# Stepwise mutation of a minibinder against a TfoX/Sxy family protein

The target was a TfoX/Sxy family protein from Betaproteobacteria.

Target sequence: MTFVHGLRVRGMFSGYGIFQEDCMFALIIADQLYFKADATTRIAFEAKGLHPFTYAARGKLVEVQYFEAPPEVFDEIDAMRLWVNKALLAAIGARKPKKASLDLTPH

Starting binder sequence: SLSVEEFLEIFKPEIFRFLDEYADKNEEILGGLDKDYLKRKVEEYMKERIAEQIEDGKADEDLEVAFEITDDIEEELDKIIEERRRQ

Structure prediction before any mutation:
Amino acid sequence: MTFVHGLRVRGMFSGYGIFQEDCMFALIIADQLYFKADATTRIAFEAKGLHPFTYAARGKLVEVQYFEAPPEVFDEIDAMRLWVNKALLAAIGARKPKKASLDLTPH
Amino acid sequence: SLSVEEFLEIFKPEIFRFLDEYADKNEEILGGLDKDYLKRKVEEYMKERIAEQIEDGKADEDLEVAFEITDDIEEELDKIIEERRRQ
């Protein structure tokens, strides 16, 4: 993804979040890449038989709005660009202003 | 979607583990920081972030928020590291 400016990767929970600046648009869990989707773009993932990431919490399944990357993105730069751009647009459109801020500086 | 208490139960141990590991990795520069203070600040932030998400009527984005909080923690600690390197 060298065409993404401001790319950052953060490791946690045996997985990784992938950010453009402060906006997470992809994640990796168990060596599977997932792209953020919205109500419009999820149709494209589902049409390819791709599934959202789910995890179990307190006996229920939580479905996350991140879908399996189409396999062609790994062999075709134009496919990678297309699906990354879809994910970035979904992430930007879902962005909410946060009111809380974190300050860890000692006094 | 998860309550504030459920979010903390699931994600606080992982986020605190990240904080401990990051501080240990940077012990030469971050040594002497009050870890109890840092954990209190982080827990307060977790509560505020998830409460904002619940108030906003809320997709189930708890995992995403946990990754975002971890990114914010690293960013704040990097600021402290950078400031101390100038001194």

All structures and outcomes below came from computed predictions, not from measurements.

## Step 1: Y37->R, T70->V, D71->E

Binder Y37 in helix 2 grazed target L104 and T105. In helix 3, T70 touched target M12, and D71 formed salt bridges with target R8 and R10. The model output for Y37->R, T70->V and D71->E was improved binding, and this variant became the template for further mutation.

R37 hydrogen-bonded to the backbone of target L104 and T105, and the nonpolar V70 added contacts with target R10 and F13. E71 kept both bridges and no longer sat near the like-charged target D22. Any of these changes may have helped.

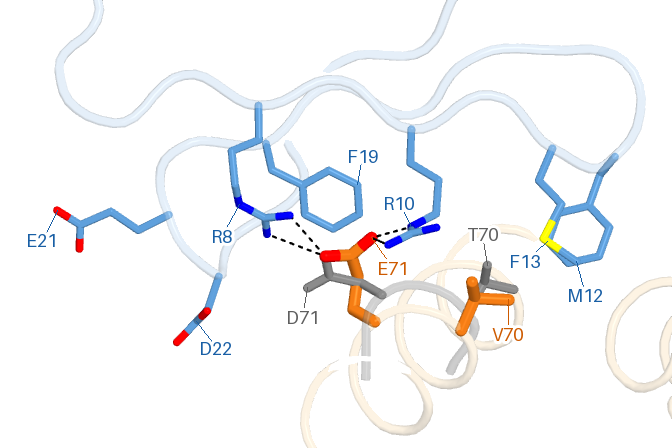
D71->E and T70->V near target R8, R10, M12 and F13, with old side chains gray, new ones orange and target residues blue. The close-ups each come from a single predicted structure, whose polar contacts are dashed; a bond that most other predictions lack is treated as absent in the text.

## Step 2: E64->W, E74->W, E76->F

In helix 3, E64 paired with target K36, E74 paired with target R10, and E76 lay against target L102 and L104. Checked in silico, making all three aromatic looked like a large downgrade. No reliable complex emerged, possibly because bulky rings had replaced two salt bridges.

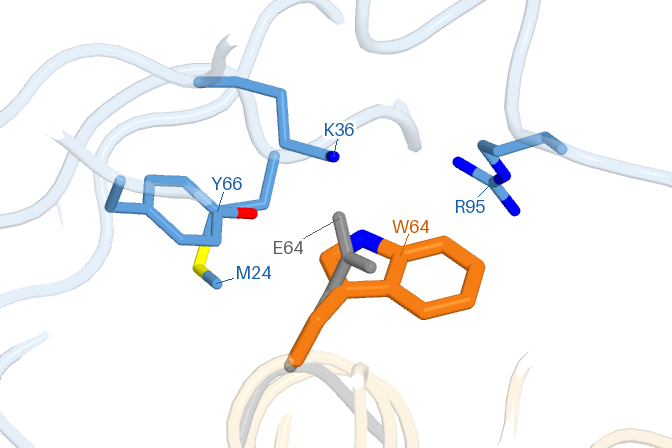
E64->W beside target M24, K36 and Y66.

## Step 3: E9->A, K41->I, E64->R, E74->K

Binder E9, E64 and E74 formed salt bridges with target R58, K36 and R10, respectively, while K41 touched target L104. Introducing these four mutations lowered predicted affinity. I41 kept its contact, but all three bridges vanished, and K74 placed a positive charge beside target R10, where it was probably repelled.

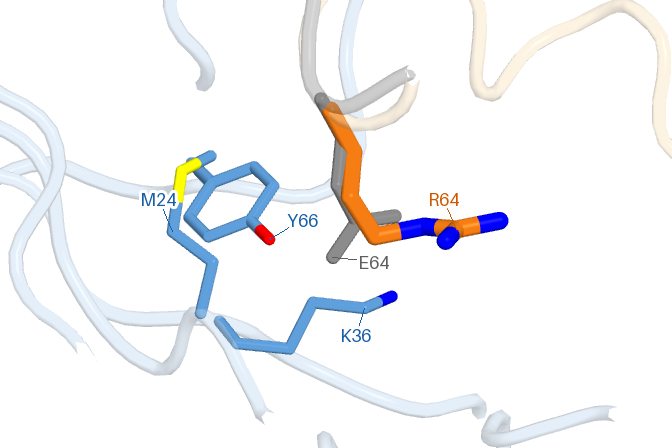
E64->R with target M24, K36 and Y66.

## Step 4: E61->H, V70->Y

Binder loop residue E61 paired with target K36, and V70 nestled against target R10, M12 and F13. For E61->H with V70->Y, the model indicated severely impaired binding. The binder could not be placed with confidence. Tyrosine may have been too large for the valine's site, although the lost acid could also have mattered.

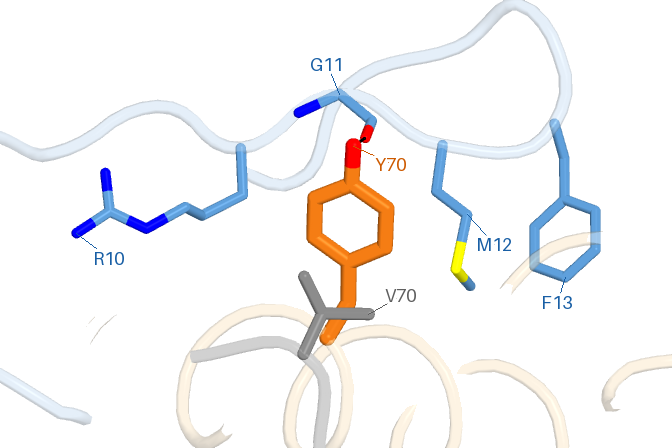
V70->Y near target R10, M12 and F13.

## Step 5: I10->Y, E14->D

In helix 1, I10 touched target A57, while E14 contacted target M12 and F13 and hydrogen-bonded to the latter's backbone. In silico, I10->Y with E14->D looked like an upgrade, and both were carried forward.

Y10 reached target Y55 as well as A57, whereas D14 retained only packing against target F13. The broader aromatic contact was a plausible source of the gain, though neither mutation was tested alone.

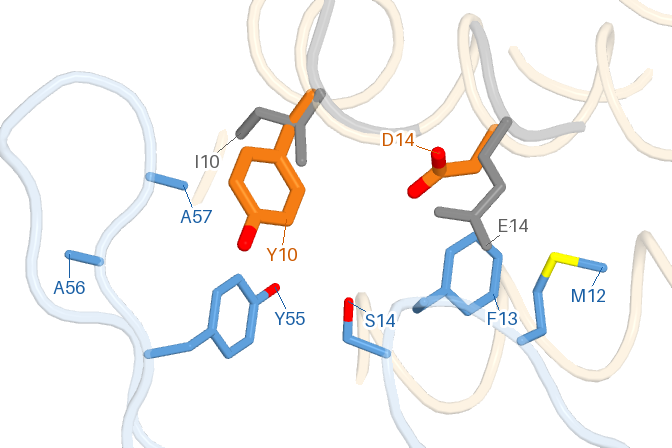
I10->Y and E14->D near target M12, F13, Y55 and A57.

## Step 6: A66->T, D72->E, L77->A

Along helix 3, A66 met target F13, D72 paired with target K98, and L77 touched target L104. Introducing A66->T, D72->E and L77->A sharply lowered predicted affinity. No dependable structure resulted. Shortening the leucine may have removed hydrophobic support for target L104, and branched threonine may have suited the helix poorly.

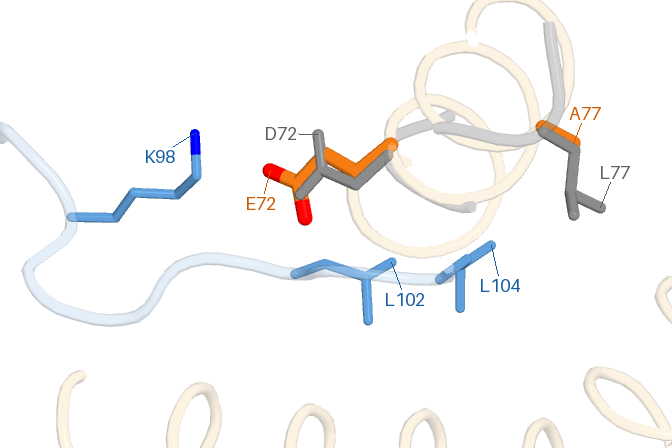
D72->E and L77->A with target K98, L102 and L104.

## Step 7: E61->P, V70->T

In this template, E61 only brushed target K36, and V70 still contacted target R10, M12 and F13. The model output for E61->P with V70->T was impaired binding. P61 made no lasting contact, and T70 lost target F13. This fitted a preference for nonpolar valine, although proline could also have distorted the loop.

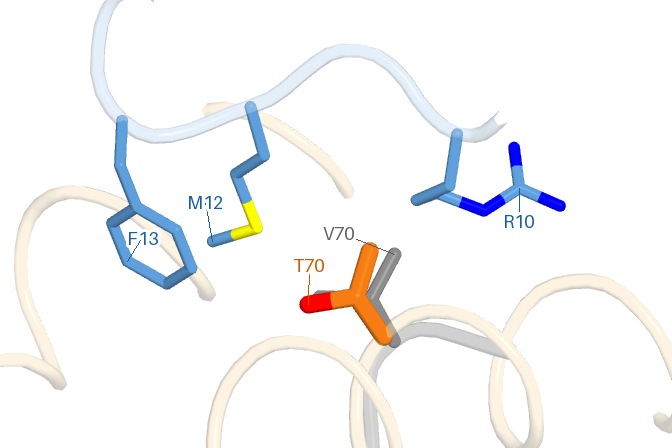
V70->T beside target R10, M12 and F13.

## Step 8: E6->R, R49->E, F67->Y

Binder E6 paired with target K60, and R49 lay against target K98. F67, in helix 3, sat in a pocket of target R10, M12, F13, Y16, G17, M24 and L27. Checked computationally, the three mutations looked like a downgrade.

Y67 kept the pocket contacts and added hydrogen bonds to the target backbone, while E49 made little contact. R6 faced the like-charged target K60, and binder S1 and L2 lost contacts. Repulsion there, or the cost of burying a hydroxyl, may have outweighed the new bonds.

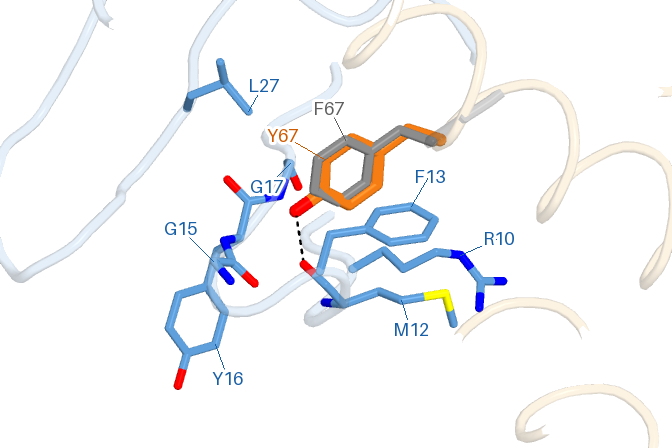
F67->Y among target M12, F13, G15, Y16 and L27.

## Step 9: Y45->K, E76->Y

Y45 in helix 2 lay along target A100, S101 and L102, and E76 touched target L102 and L104. Introducing Y45->K and E76->Y reduced the expected affinity. K45 reached only target L102, Y76 shifted to target L104 and T105, and binder L33, E48 and R49 lost contacts. The flat ring at position 45 had probably helped seat the target's C-terminal tail.

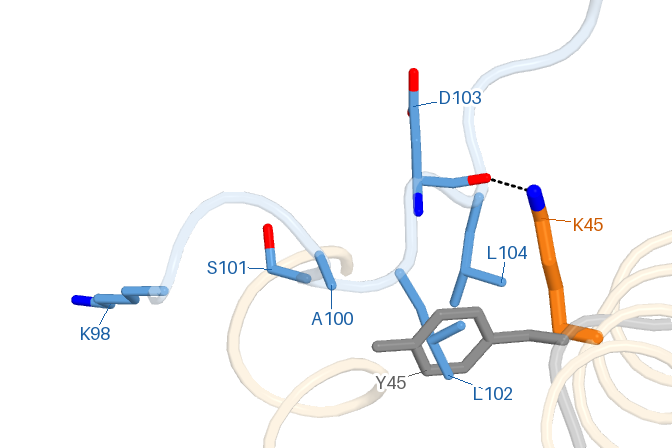
Y45->K alongside target A100, S101 and L102.

## Step 10: D60->H, E71->Q, L77->F

Binder D60 hydrogen-bonded to target Q65, E71 bridged target R8 and R10, and L77 met target L104. The model reported weaker binding for the triple mutant. F77 kept its contact, but H60 lost the hydrogen bond and Q71 touched only target F19. Losing the acids likely mattered, despite a new bridge between binder E75 and target R8.

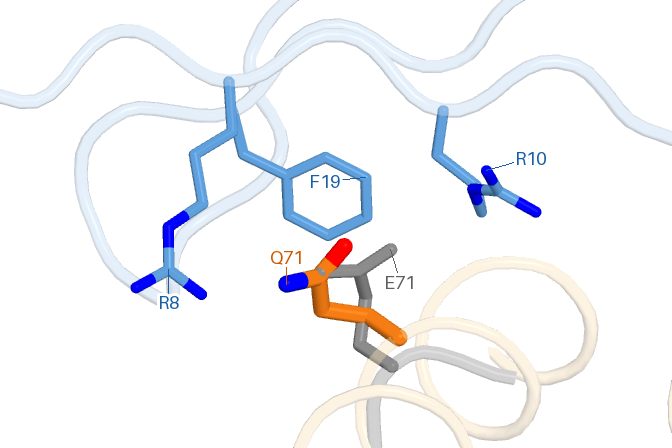
E71->Q near target R8, R10 and F19.

## Step 11: L38->I, D60->N, F67->I, E76->Q

Binder L38 and E76 touched target L104, D60 bonded to target Q65, and F67 filled its pocket. In silico, these four mutations looked like a major downgrade. The binding geometry was left uncertain. An underfilled pocket at I67 was a plausible cause, but it could not be separated from the other changes.

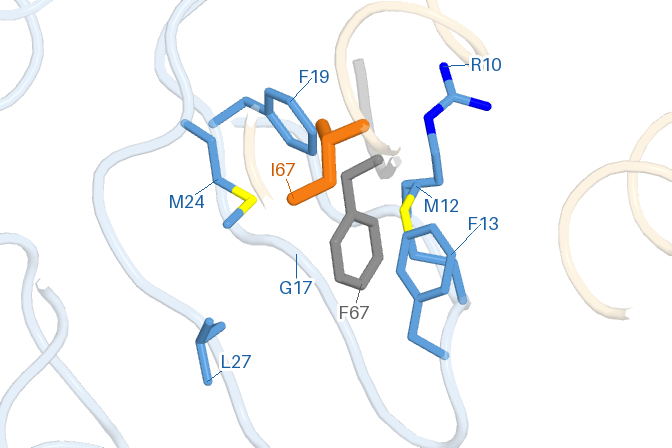
F67->I among target M12, F13, M24 and L27.

## Step 12: F11->I, F67->L

F11 in helix 1 contacted target F13 and Y55, sharing the former with binder F67. Introducing F11->I and F67->L greatly lowered predicted affinity. I11 lost target Y55, and L67 reached only target M12 and M24. The smaller aliphatic side chains apparently could not cover the surface that the rings had.

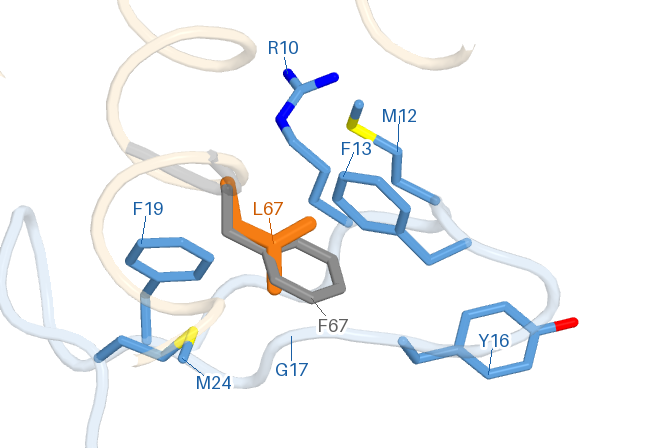
F67->L with target M12, F13, Y16 and M24.

## Step 13: K41->I, E64->V, E74->M

Binder K41 touched target L104, E64 bonded to target K36 and Y66, and E74 paired with target R10. The model output for the three nonpolar replacements was strongly impaired binding. All three still touched the target, but the polar bonds were gone. As in steps 2 and 3, removing the acid beside target R10 may have been costly.

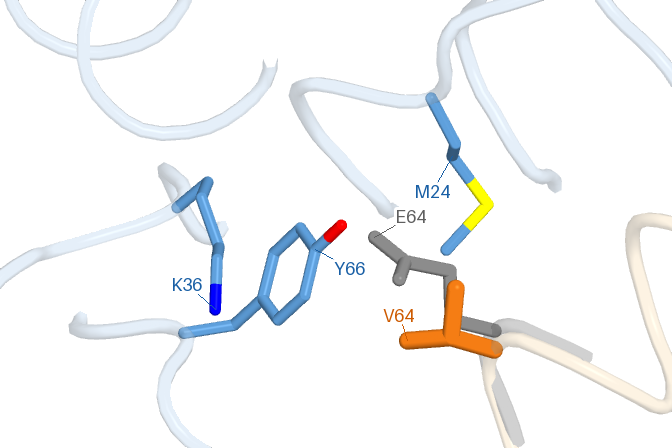
E64->V beside target M24, K36 and Y66.

## Step 14: V70->H, E74->H, E76->D

Binder V70 and E74 both engaged target R10, the first through packing and the second through charge, and E76 lay against the target's tail. Checked in silico, the three mutations looked like a steep downgrade.

H70 touched only target M12, and H74 lost the salt bridge. These losses probably outweighed a new hydrogen bond from D76 to the backbone of target L104.

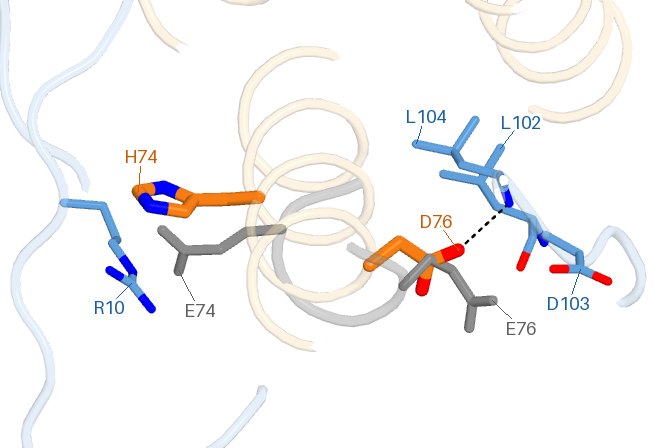
E76->D and E74->H near target R10, L102, D103 and L104.

## Step 15: Y10->K, R37->Y, E71->D

Binder Y10 covered target Y55 and A57, R37 bonded to the backbone of target L104, and E71 bridged target R8 and R10. Introducing Y10->K with the two reversions lowered computed affinity.

K10 and Y37 each bonded to the target backbone, but K10 lost target A57. D71 kept both bridges yet again sat near target D22. Reduced packing and renewed repulsion were both plausible causes.

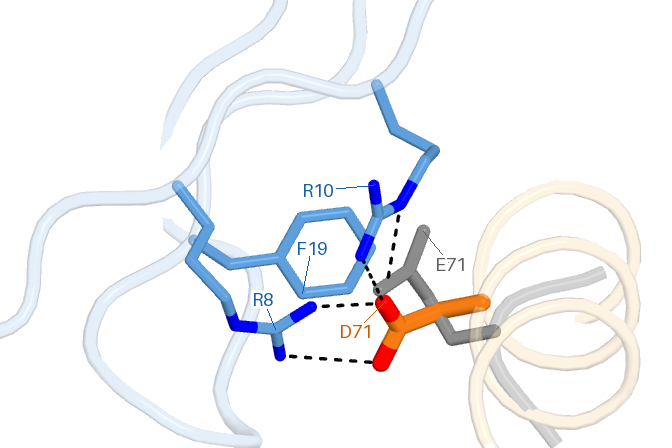
E71->D with target R8, R10 and F19.

## Step 16: Q53->A, I54->F, D62->I, E64->L

Q53 and I54 in helix 2 had no persistent target contact. In helix 3, D62 grazed target Y55, and E64 engaged target M24, K36 and Y66. The model indicated greatly improved binding for the four mutations, and the variant became the template.

A53, F54 and I62 had no stable target partners, and L64 touched only target M24. Elsewhere, binder F7 gained target V62 and binder L63 gained target Y55, while some other contacts lapsed. The contacts did not explain so large a gain; better packing within the binder was one possibility.

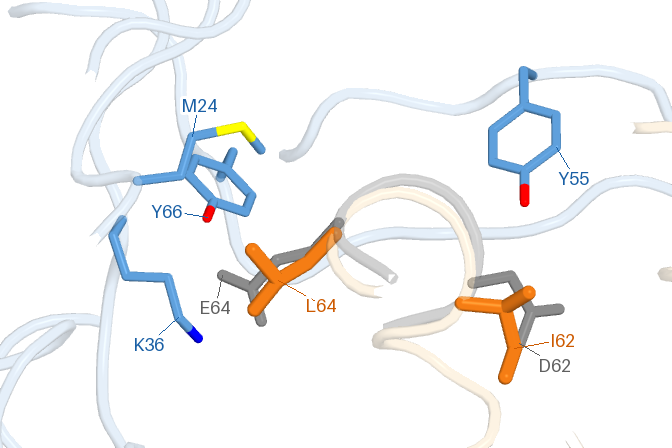
E64->L and D62->I near target M24, K36, Y55 and Y66.

## Step 17: Y45->A, L64->H

Binder Y45 supported target A100 through L102, and L64 touched target M24. In silico, Y45->A with L64->H looked like a downgrade. H64 kept its contact and hydrogen-bonded to target Y66, but A45 scarcely reached target L102, and binder R37 and R49 lost tail contacts. As in step 9, removing the ring seemed to loosen the target's tail.

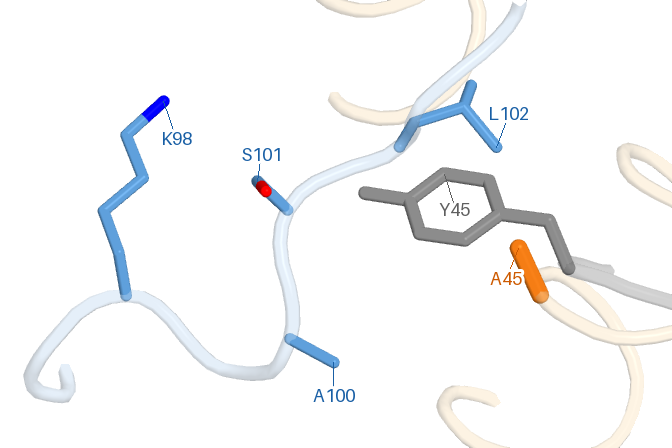
Y45->A alongside target K98, A100, S101 and L102.

## Step 18: L64->E, A66->M

Binder L64 and A66 touched target M24 and F13, respectively. Introducing L64->E and A66->M left predicted affinity about the same, and the template was retained. E64 restored the bonds to target K36 and Y66, and M66 met target F13, which binder V70 no longer touched. Unless the two mutations offset each other, leucine at position 64 was probably not the main source of the gain in step 16.

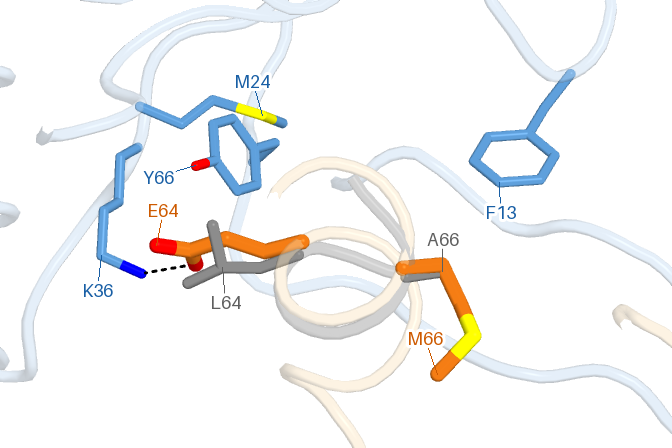
L64->E and A66->M with target F13, M24, K36 and Y66.

## Step 19: R37->E, K41->R, E52->H, E55->D

In helix 2, R37 hydrogen-bonded to the target backbone at L104 and T105, and E52 did so at target K99 and A100. Binder K41 and E55 only skimmed the tail. The model output for these mutations was severely impaired binding. No trustworthy complex was obtained, perhaps because both backbone anchors had been disturbed together.

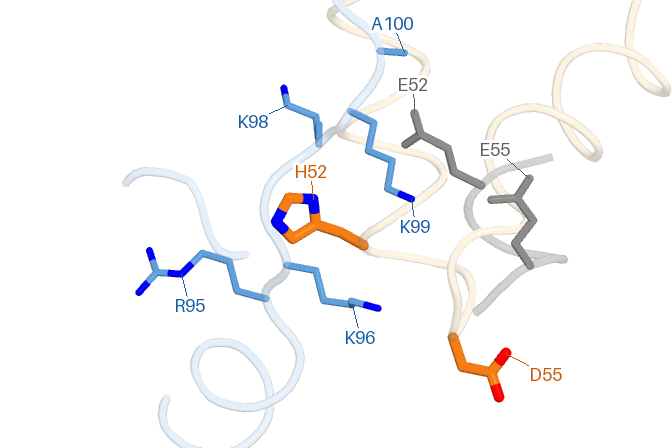
E52->H and E55->D, overlaid on the template's pose, near target K98, K99 and A100.

## Final design and target preferences

The best design came from step 16 and combined the mutations of steps 1, 5 and 16. It was predicted to bind far better than the starting binder, with a confidently modelled interface.

Final binder sequence: SLSVEEFLEYFKPDIFRFLDEYADKNEEILGGLDKDRLKRKVEEYMKERIAEAFEDGKADEILLVAFEIVEDIEEELDKIIEERRRQ

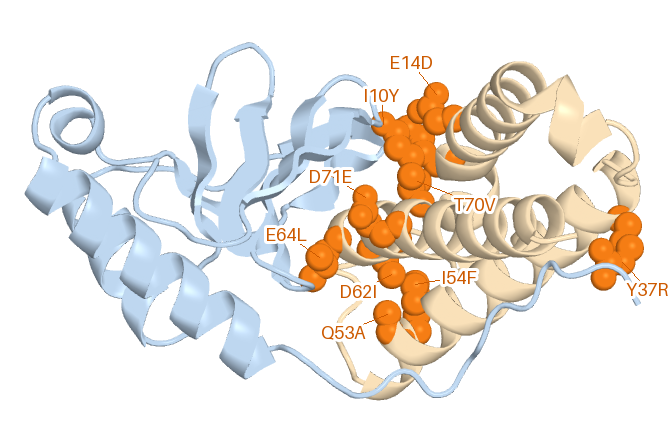
The final complex, with the target pale blue, the binder pale orange and side chains that differ from the start as orange spheres.

Because every step combined mutations, preferences at single positions remained inferences. The predictions favored a hydrophobic center around target M12 and F13, with binder F67 in the pocket, compact V70 and L63 nearby, and aromatic Y10 and F11 against target Y55. They favored glutamates at binder positions 71 and 74, facing the target's R8 and R10 patch. Along the target's tail, they favored a ring at binder position 45, backbone hydrogen bonds from binder R37 and E52, and leucines at 38 and 77 against target L104. Binder position 64 accommodated either leucine or glutamate.

The predictions disfavored designs that made binder position 67 aliphatic, made position 70 bulky or polar, removed the ring at 45, neutralized 71 or 74, or placed positive charge beside target R10 or K60.